# Mutating a minibinder against a fungal PEBP-like protein

The target is a PEBP-like protein from the Sordariomycetes fungi, and the sequence used here may be one domain of it. Its binding site is made mostly of loops, with a few strand residues and a short helical stretch.

Target sequence: MWFTSVLSWALLGGLVAGQTPARFTPSVSKHLNVVYGNKAVNPPGTSFTKAETAQIPTFGLNETLTGTYLFIMIDLDVKLGAGARQPLLHAMIRDVKATGKTHASGFNILSSTQTGPASYFGPSPPVERPPYPHSYVFLLYEQPADFTVPASQRQTVSSRFNFNMAAFAQAAGLTVPLAGNYLNVTGV

Starting 63-residue binder: MKFEDFNKPYKDFIEEIGEDKDEFLKELFEQIKAQGVEEVEDLDLDDEEDVDKLFELQLKYMF

Backbone model:
Amino acid sequence: MWFTSVLSWALLGGLVAGQTPARFTPSVSKHLNVVYGNKAVNPPGTSFTKAETAQIPTFGLNETLTGTYLFIMIDLDVKLGAGARQPLLHAMIRDVKATGKTHASGFNILSSTQTGPASYFGPSPPVERPPYPHSYVFLLYEQPADFTVPASQRQTVSSRFNFNMAAFAQAAGLTVPLAGNYLNVTGV
Amino acid sequence: MKFEDFNKPYKDFIEEIGEDKDEFLKELFEQIKAQGVEEVEDLDLDDEEDVDKLFELQLKYMF
């Protein structure tokens, strides 16, 4: 007589807009502005090419920011042989700060003079059959005072492979992410 | 990222995962060959310099 009302589903489904893939942890609802040349990552999950993403993007937030931040980029979908998809670290850039400049679209630009501890390298996913887009997640964290890569995490940050964001955050004393986004690249 | 900055920690990673290195290298060879990268076919997987070339191709085509 009573269908479980569409209201129940609509209320739950409409309350939180994730900025990262649902399968990815941690979740985050705050949009990180990410722009490659003249192309913004908006909505989250927008398709890009290898060429469009070859260099580190311009990024930032709409708010005025006065702290020090950590910028992280992760490919969720690296596959070695027949194994499961594994996360790979594409960037970890420390000492990110507000530049005092505003992007033409209205956000406050963040940057760093540092290239590490994991320098940016752009997406170059393989051609797969059937096509399999890789998802590349961006995260911004407040950087803890005296931040350094924890000893337990040095191998995965150096090798980039099996980079577990939750394990890294716990070891490094990171809180929840301030903002996130993601894009897709399909090998051609 | 410079290849040498990738290659050294990657070799350490492969050693730590403890799997059969010969099988790992064969699987990687086949993945890169499937991309249409014909230069991979000239590599001798018993030669350390050619294994470095294989890893350089992996960096270029697999991430």

On the target, the site includes a loop from Val78 to Gln86, a proline-rich loop from Phe121 to Val127, and a partly helical segment from Gln155 to Asn162. The strands contribute Asp75, Leu88, His90 and Tyr136.

All structures and binding effects here come from computation, not experiment. Each step mutates the baseline, meaning the best binder so far.

## Step 1: Glutamate 16 to isoleucine

Glu16, in the binder's first helix, only grazes target Gln155. Putting isoleucine there is predicted to weaken binding, so the baseline stays. Ile16 finds no lasting contact. A likely cost is that a hydrophobic, beta-branched side chain replaces a helix-friendly polar one and gains nothing from the target.

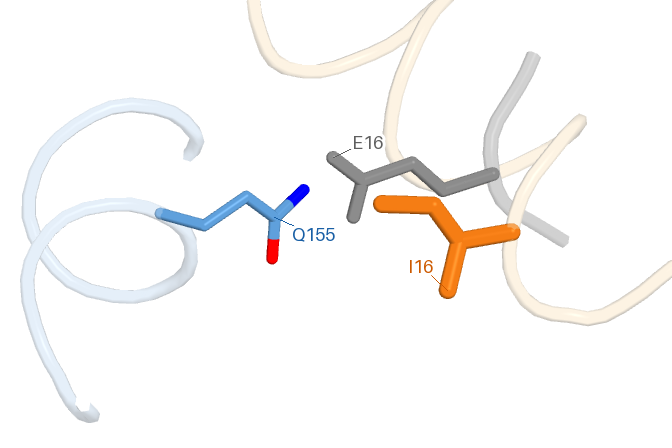
Glutamate 16 to isoleucine near target Gln155, with the old side chain gray, the new one orange and the target's residues blue. Here and below, any dashes link polar atoms that lie close in one sampled model; the description keeps to bonds found in a majority of the models.

## Step 2: Glutamate 16 to aspartate and tyrosine 61 to arginine

Both binder residues are peripheral: Glu16 lies by target Gln155, and Tyr61, in helix 4, brushes target Ser124, Pro125 and Pro126. Predicted binding is greatly reduced, and the pair is dropped. The variant cannot be placed reliably, so there are no new contacts to read. Aspartate's low helix propensity or loss of the ring might disturb the binder's fold.

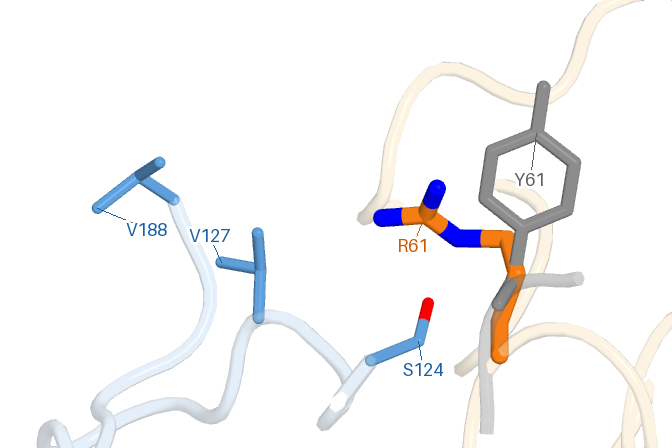
Tyrosine 61 to arginine, with target Ser124, Val127 and Val188.

## Step 3: Glutamate 16 to leucine and glutamine 35 to methionine

Whereas Glu16 makes only glancing contact, Gln35 in binder helix 2 rests on target Pro126 and hydrogen-bonds to the Val127 backbone. The pair is predicted to weaken binding sharply and is discarded. No dependable binding mode emerges. Methionine cannot reproduce the amide's hydrogen bond, which may explain part of the loss.

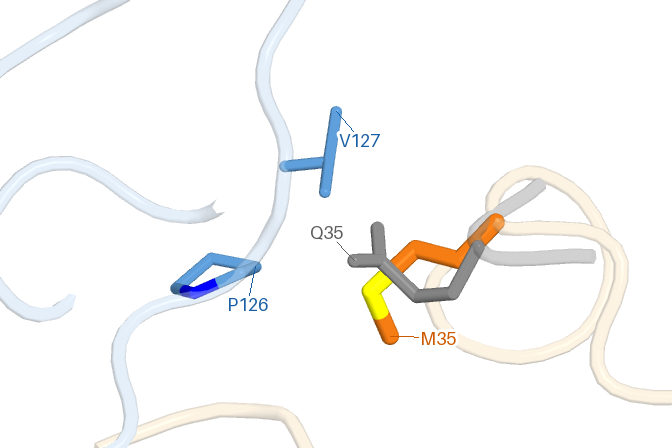
Glutamine 35 to methionine, with target Pro126 and Val127.

## Step 4: Proline 9 to aspartate

Pro9, in binder helix 1, sits against target Ser158. With aspartate, predicted binding is much reduced, and proline stays. The modelled complex is too uncertain to interpret, but a charge probably substitutes poorly for a compact ring that also constrains the backbone.

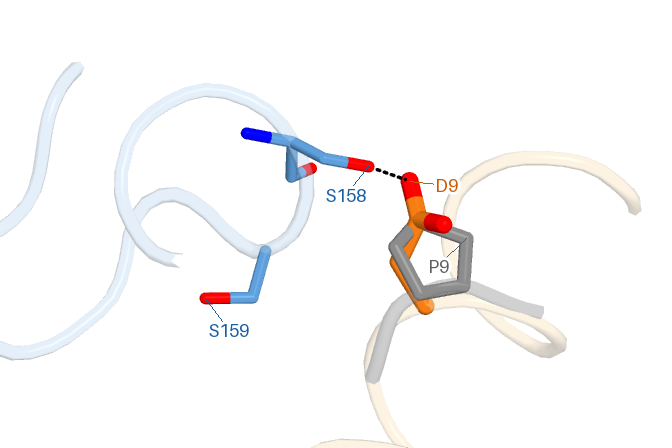
Proline 9 to aspartate, with target Ser158 and Ser159.

## Step 5: Phenylalanine 6 to leucine and lysine 60 to arginine

Binder Phe6, in helix 1, contacts target Phe161, while Lys60, in helix 4, hydrogen-bonds through its backbone to target Lys50 and Ser124. These mutations are predicted to weaken binding and are not kept. The new placement is unresolved. Since arginine retains the backbone groups, the missing ring is the likelier cause, though neither mutation is tested alone.

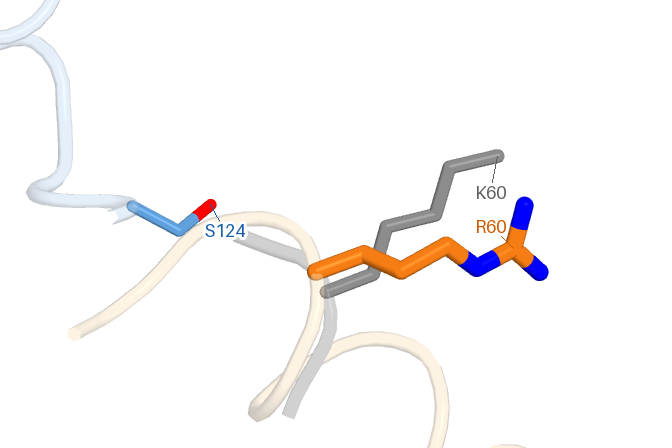
Lysine 60 to arginine, with target Ser124.

## Step 6: Proline 9, phenylalanine 13 and glutamate 16 to leucine, and glutamine 31 to valine

Along binder helix 1, Pro9 meets target Ser158, Phe13 meets Ser159 and Phe161, and Glu16 skims Gln155. In helix 2, Gln31 hydrogen-bonds to the target's Gly81 backbone. Predicted binding is reduced, leaving the starting design as the baseline.

The binder shifts position. Leu9, Leu13 and Val31 have no consistent partners, while Leu16 lies on target Pro126 and pairs backbones with Val127. Binder Glu19 and Asp20 reach target Val188 and Lys50, respectively, but binder Met1, Tyr10 and Gln35 lose their packing. The new contacts apparently do not repay those lost.

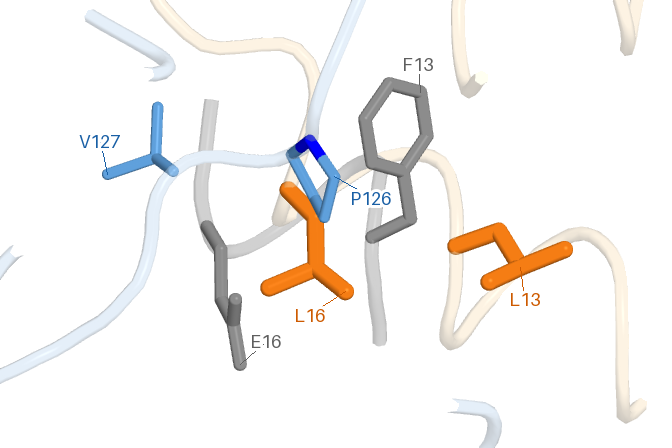
Phenylalanine 13 and glutamate 16 to leucine, with target Pro126 and Val127 and the old binder laid onto the new pose.

## Step 7: Tyrosine 10 to phenylalanine and glutamate 38 to serine

Binder Tyr10, in helix 1, leans on target Phe161, and Glu38, in helix 3, has no persistent target contact. Predicted binding is improved, and this variant becomes the baseline. Phe10 keeps the same partner and Ser38 remains unengaged, so the contacts do not explain the gain.

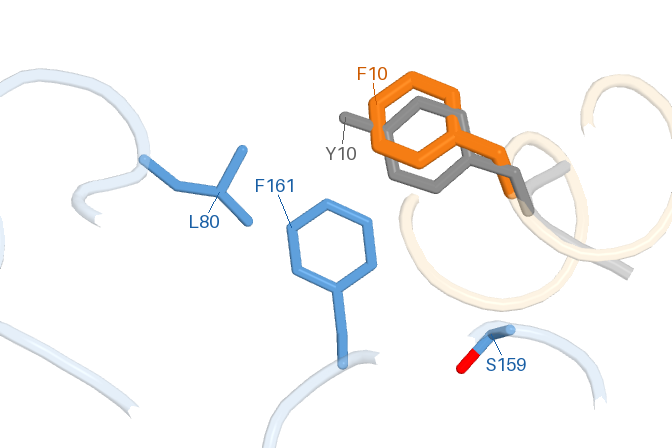
Tyrosine 10 to phenylalanine, with target Leu80, Ser159 and Phe161.

## Step 8: Phenylalanine 10 to tyrosine

This mutation returns the hydroxyl to the binder ring beside target Phe161 while retaining Ser38. Predicted binding is essentially unchanged, and the baseline keeps Phe10. Tyr10 meets Phe161 too. Either ring seems to serve here, which points to Ser38 as the source of the previous gain, perhaps by removing a charge from a very acidic binder.

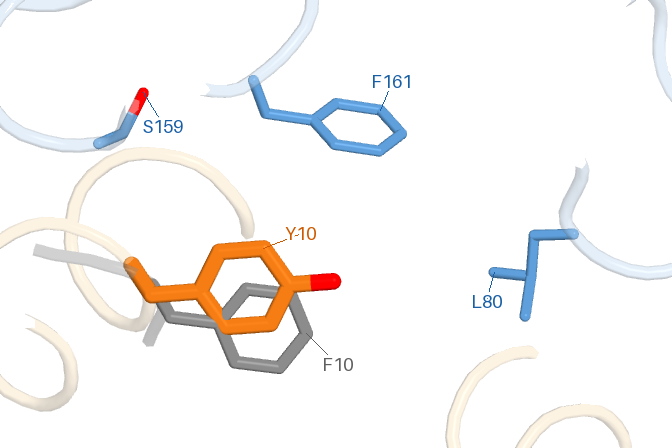
Phenylalanine 10 to tyrosine, with target Leu80, Ser159 and Phe161.

## Step 9: Phenylalanines 10 and 13 to tyrosine, and glutamine 31 and alanine 34 to glutamate

In the baseline, binder Phe10 touches target Phe161, and Phe13 touches Leu80, Ser159, Phe161 and Asn162. In helix 2, Gln31 now only brushes target Gly81, and Ala34 has no regular partner. The combination is predicted to strengthen binding, and all four mutations carry forward.

Both tyrosines contact target Phe161, with Tyr13 also on Ser159. Glu31 hydrogen-bonds to the Gly81 backbone, and Glu34 just reaches target Arg129. A carboxylate suits an exposed backbone NH, and Glu34 may add weak charge attraction, but no single mutation can take the credit.

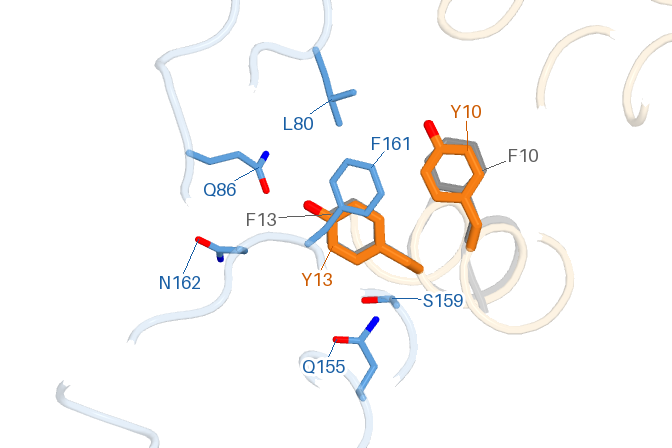
Phenylalanines 13 and 10 to tyrosine, with target Leu80, Gln86, Gln155, Ser159, Phe161 and Asn162.

## Step 10: Phenylalanine 63 to isoleucine

The binder's C-terminal Phe63 nestles among target Val78, Leu88, Phe121 and Phe161, with its backbone hydrogen-bonded to His90, Tyr136 and Ser124. With isoleucine, predicted binding is improved, giving a new baseline.

Ile63 preserves those hydrogen bonds and fits against target Leu88, His90 and Phe121. Helix 1 also adjusts: binder Phe6 moves from target Phe161 to Ser158 and Ser159, and Pro9 from Ser158 to Gln155. Binder Met1 leaves Phe121. The smaller hydrophobic side chain may let the whole binder seat more comfortably.

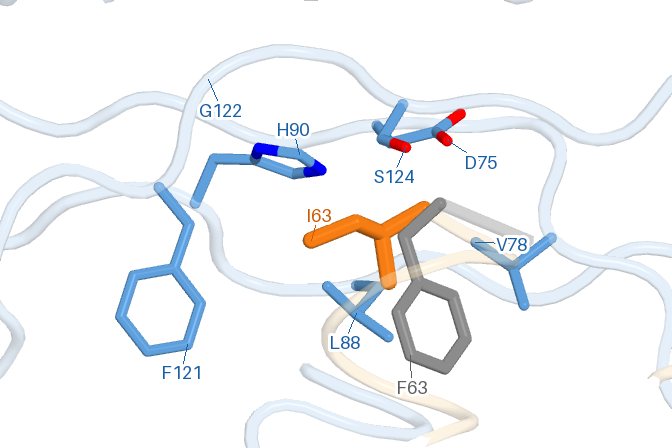
Phenylalanine 63 to isoleucine, with target residues including Val78, Leu88, His90, Phe121 and Ser124.

## Step 11: Tyrosine 13 to phenylalanine, glutamate 31 to asparagine, and glutamine 58 and isoleucine 63 to phenylalanine

Binder Tyr13 now hydrogen-bonds to the target backbone at Leu80, Gly83 and Ala84, and lies against Gly83, Gln86 and Phe161. Glu31 bonds to target Gly81, Gln58 in helix 4 touches Leu80, and Ile63 occupies the pocket by His90. Predicted binding is strongly reduced, and the baseline stands. No trustworthy complex results. Loss of the Tyr13 hydroxyl and reversal of step 10 are both plausible contributors.

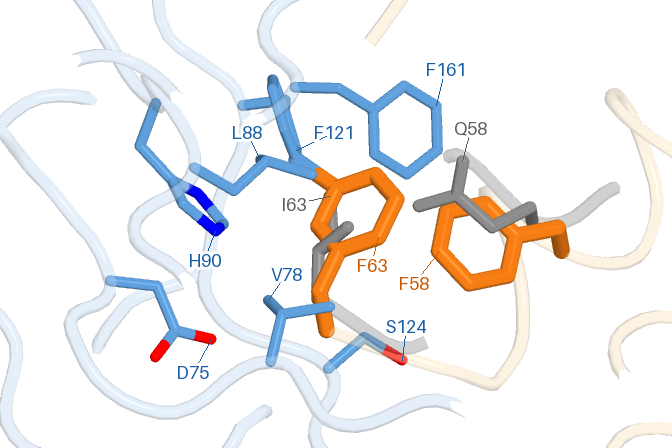
Isoleucine 63 and glutamine 58 to phenylalanine, with target residues including Val78, Leu88, His90, Phe121 and Phe161.

## Step 12: Phenylalanine 6 to leucine, tyrosine 10 to arginine, glutamate 27 to alanine and leucine 28 to methionine

Binder Phe6 and Tyr10 together cover target Ser158, Ser159 and Phe161. In helix 2, Glu27 rests on target Gly81 and Leu28 grazes Leu80. This set is predicted to weaken binding severely and is rejected. Its docking is uncertain, but removing two rings from one helical face probably sacrifices much of its packing surface.

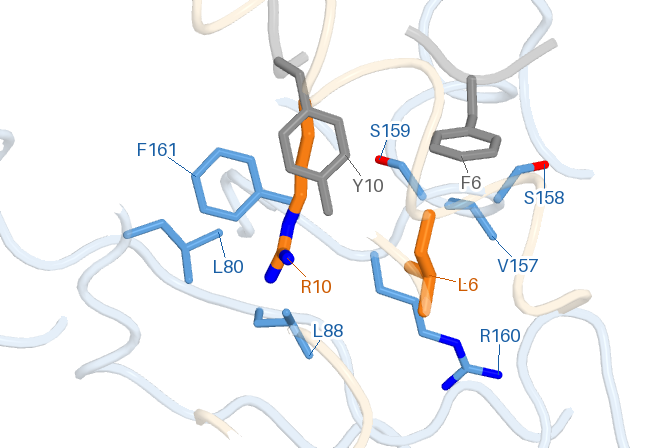
Phenylalanine 6 to leucine and tyrosine 10 to arginine, laid onto the earlier design's pose, with target residues including Leu80, Ser158, Ser159 and Phe161.

## Step 13: Phenylalanine 6 to leucine and glutamate 27 to tyrosine

Binder Phe6 lies over target Ser158 and Ser159, and Glu27 against Gly81. Predicted binding is greatly reduced, so neither mutation is retained.

Leu6 scarcely reaches the serines, while Tyr27 still meets Gly81. Binder Tyr10 gains target Leu80 and Met62 gains a backbone bond to Ser124. However, Glu31 loses its bond to Gly81, and binder Leu59 and Met62 lose target Arg160 and Leu80, respectively. Leucine may be too small, and the bulky Tyr27 may unsettle contacts with the Gly81 loop.

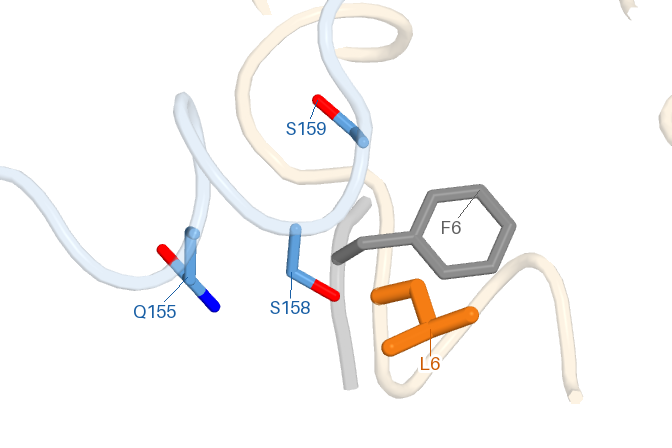
Phenylalanine 6 to leucine, with target Gln155, Ser158 and Ser159.

## Step 14: Phenylalanine 6 to threonine and glutamine 35 to leucine

Binder Phe6 covers the target's serine pair, while Gln35 contacts target Pro126 and Val127 and bonds to the latter's backbone. The mutations are predicted to weaken binding substantially and are set aside. The model offers no reliable arrangement. As in step 3, position 35 loses its amide, though the smaller residue at position 6 could matter as much.

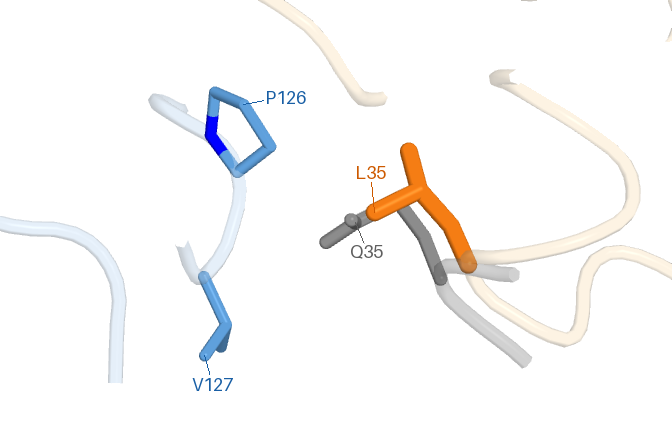
Glutamine 35 to leucine, with target Pro126 and Val127.

## Step 15: Phenylalanine 6 to glutamine and glutamate 31 to alanine

These mutations replace the binder ring on target Ser158 and Ser159 and the carboxylate bonded to Gly81. Predicted binding is sharply reduced, and the baseline holds. New contacts cannot be assigned. Alanine has no side-chain hydrogen bond to offer and glutamine lacks the ring's broad face, so both attachment points may suffer.

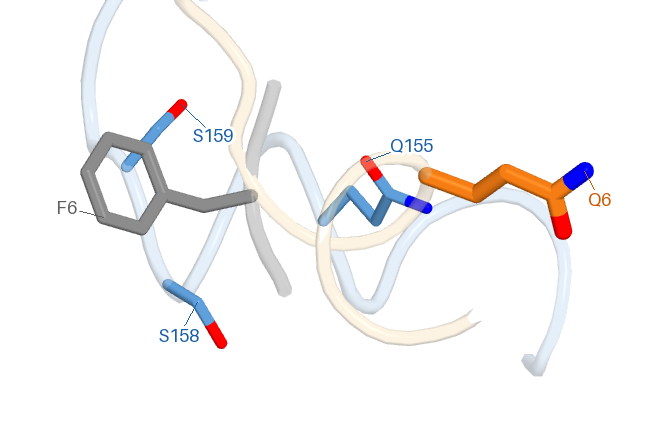
Phenylalanine 6 to glutamine, laid onto the earlier design's pose, with target Gln155, Ser158 and Ser159.

## Step 16: Phenylalanine 6 to glutamate and proline 9 to methionine

Both binder residues face the target's helical stretch, Phe6 at Ser158 and Ser159, and Pro9 at Gln155 and Thr156. The pair is predicted to weaken binding greatly and goes no further. The binder's position is left in doubt. Two flexible side chains, one charged, may fit this surface less well than two rigid rings.

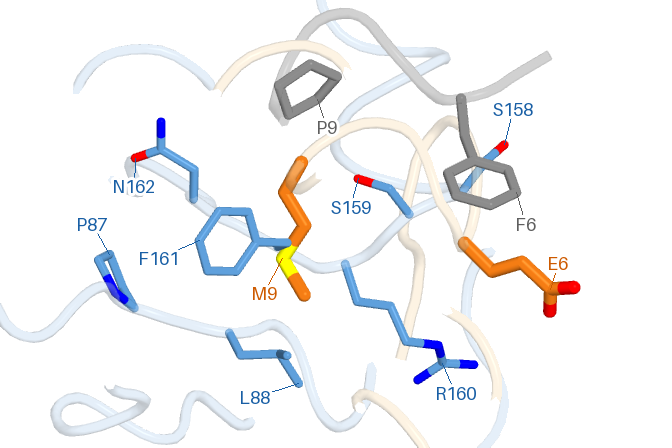
Proline 9 to methionine and phenylalanine 6 to glutamate, with target Pro87, Leu88 and Ser158 through Asn162.

## Step 17: Tyrosine 10 to phenylalanine

Binder Tyr10 now sits against target Ser159 and Phe161, and this mutation removes only its hydroxyl. Predicted binding is much reduced, so tyrosine stays. The variant has no well-defined placement, and the baseline shows no Tyr10 hydrogen bond to the target that would explain the loss. Because the rings are interchangeable in step 8, the preference apparently depends on the mutations adopted since.

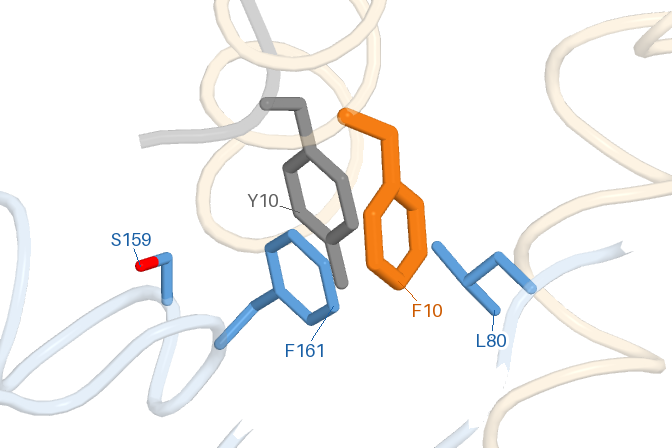
Tyrosine 10 to phenylalanine, with target Leu80, Ser159 and Phe161.

## Step 18: Tyrosines 13 and 61 to phenylalanine, methionine 62 to glutamate and isoleucine 63 to phenylalanine

Binder Tyr13 bonds to the target's Leu80 loop, and Tyr61 skims Ser124 through Pro126. In the binder's tail, Met62 touches target Leu80 and Pro126, and Ile63 fills the pocket. Predicted binding is heavily reduced, and the baseline is kept. No credible complex is available to inspect. The set shares two mutations with step 11 and adds a charge beside nonpolar target residues, any of which could contribute.

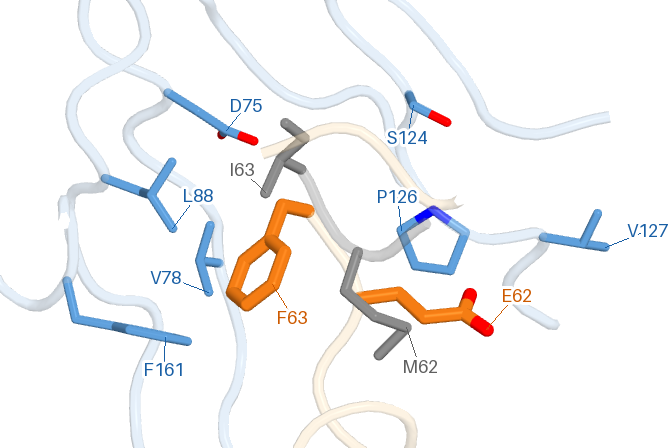
Isoleucine 63 to phenylalanine and methionine 62 to glutamate, with target residues including Val78, Leu88, Ser124, Pro126 and Phe161.

## The resulting design

The best design is the baseline from step 10: MKFEDFNKPYKDYIEEIGEDKDEFLKELFEEIKEQGVSEVEDLDLDDEEDVDKLFELQLKYMI

It carries phenylalanine 13 to tyrosine, glutamine 31 to glutamate, alanine 34 to glutamate, glutamate 38 to serine and phenylalanine 63 to isoleucine. Its predicted binding is greatly improved over the start, and its interface is modelled with confidence.

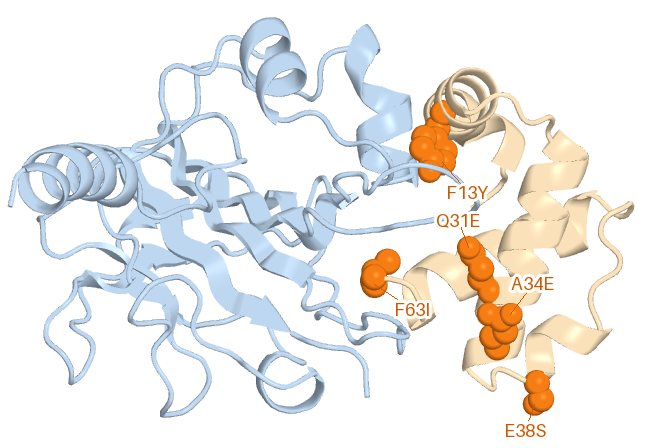
The whole final complex, with the target pale blue, the binder pale orange and side chains that differ from the start as orange spheres.

## What this target wants from a binder

The predictions favor a hydrophobic C-terminal residue against target Leu88, His90 and Phe121, with its backbone bonded to His90, Tyr136 and Ser124. Isoleucine is preferred to phenylalanine at binder position 63, the only gain obtained from a lone mutation. Nearby, binder Gln58, Leu59 and Met62 add packing around target Leu80, Phe121 and Pro126.

On helix 1, they favor the rings of Phe6, Pro9, Tyr10 and Tyr13 along the target's Gln155 to Phe161 segment, with Tyr13 also bonding to the Leu80 loop. Single mutations support Pro9 and, in the final setting, Tyr10, whereas the evidence for Phe6 and Tyr13 comes from combinations. On helix 2, combinations likewise favor polar side chains that reach target backbone: Glu31 to Gly81 and Gln35 to Val127. Away from the interface, serine appears preferable to glutamate at position 38.

The predictions argue against replacing the rings at binder positions 6, 9 and 10, removing hydrogen-bonding groups at 13, 31 and 35, or making the peripheral position 16 hydrophobic. Even a swap that is neutral in one baseline needs checking again once the interface shifts.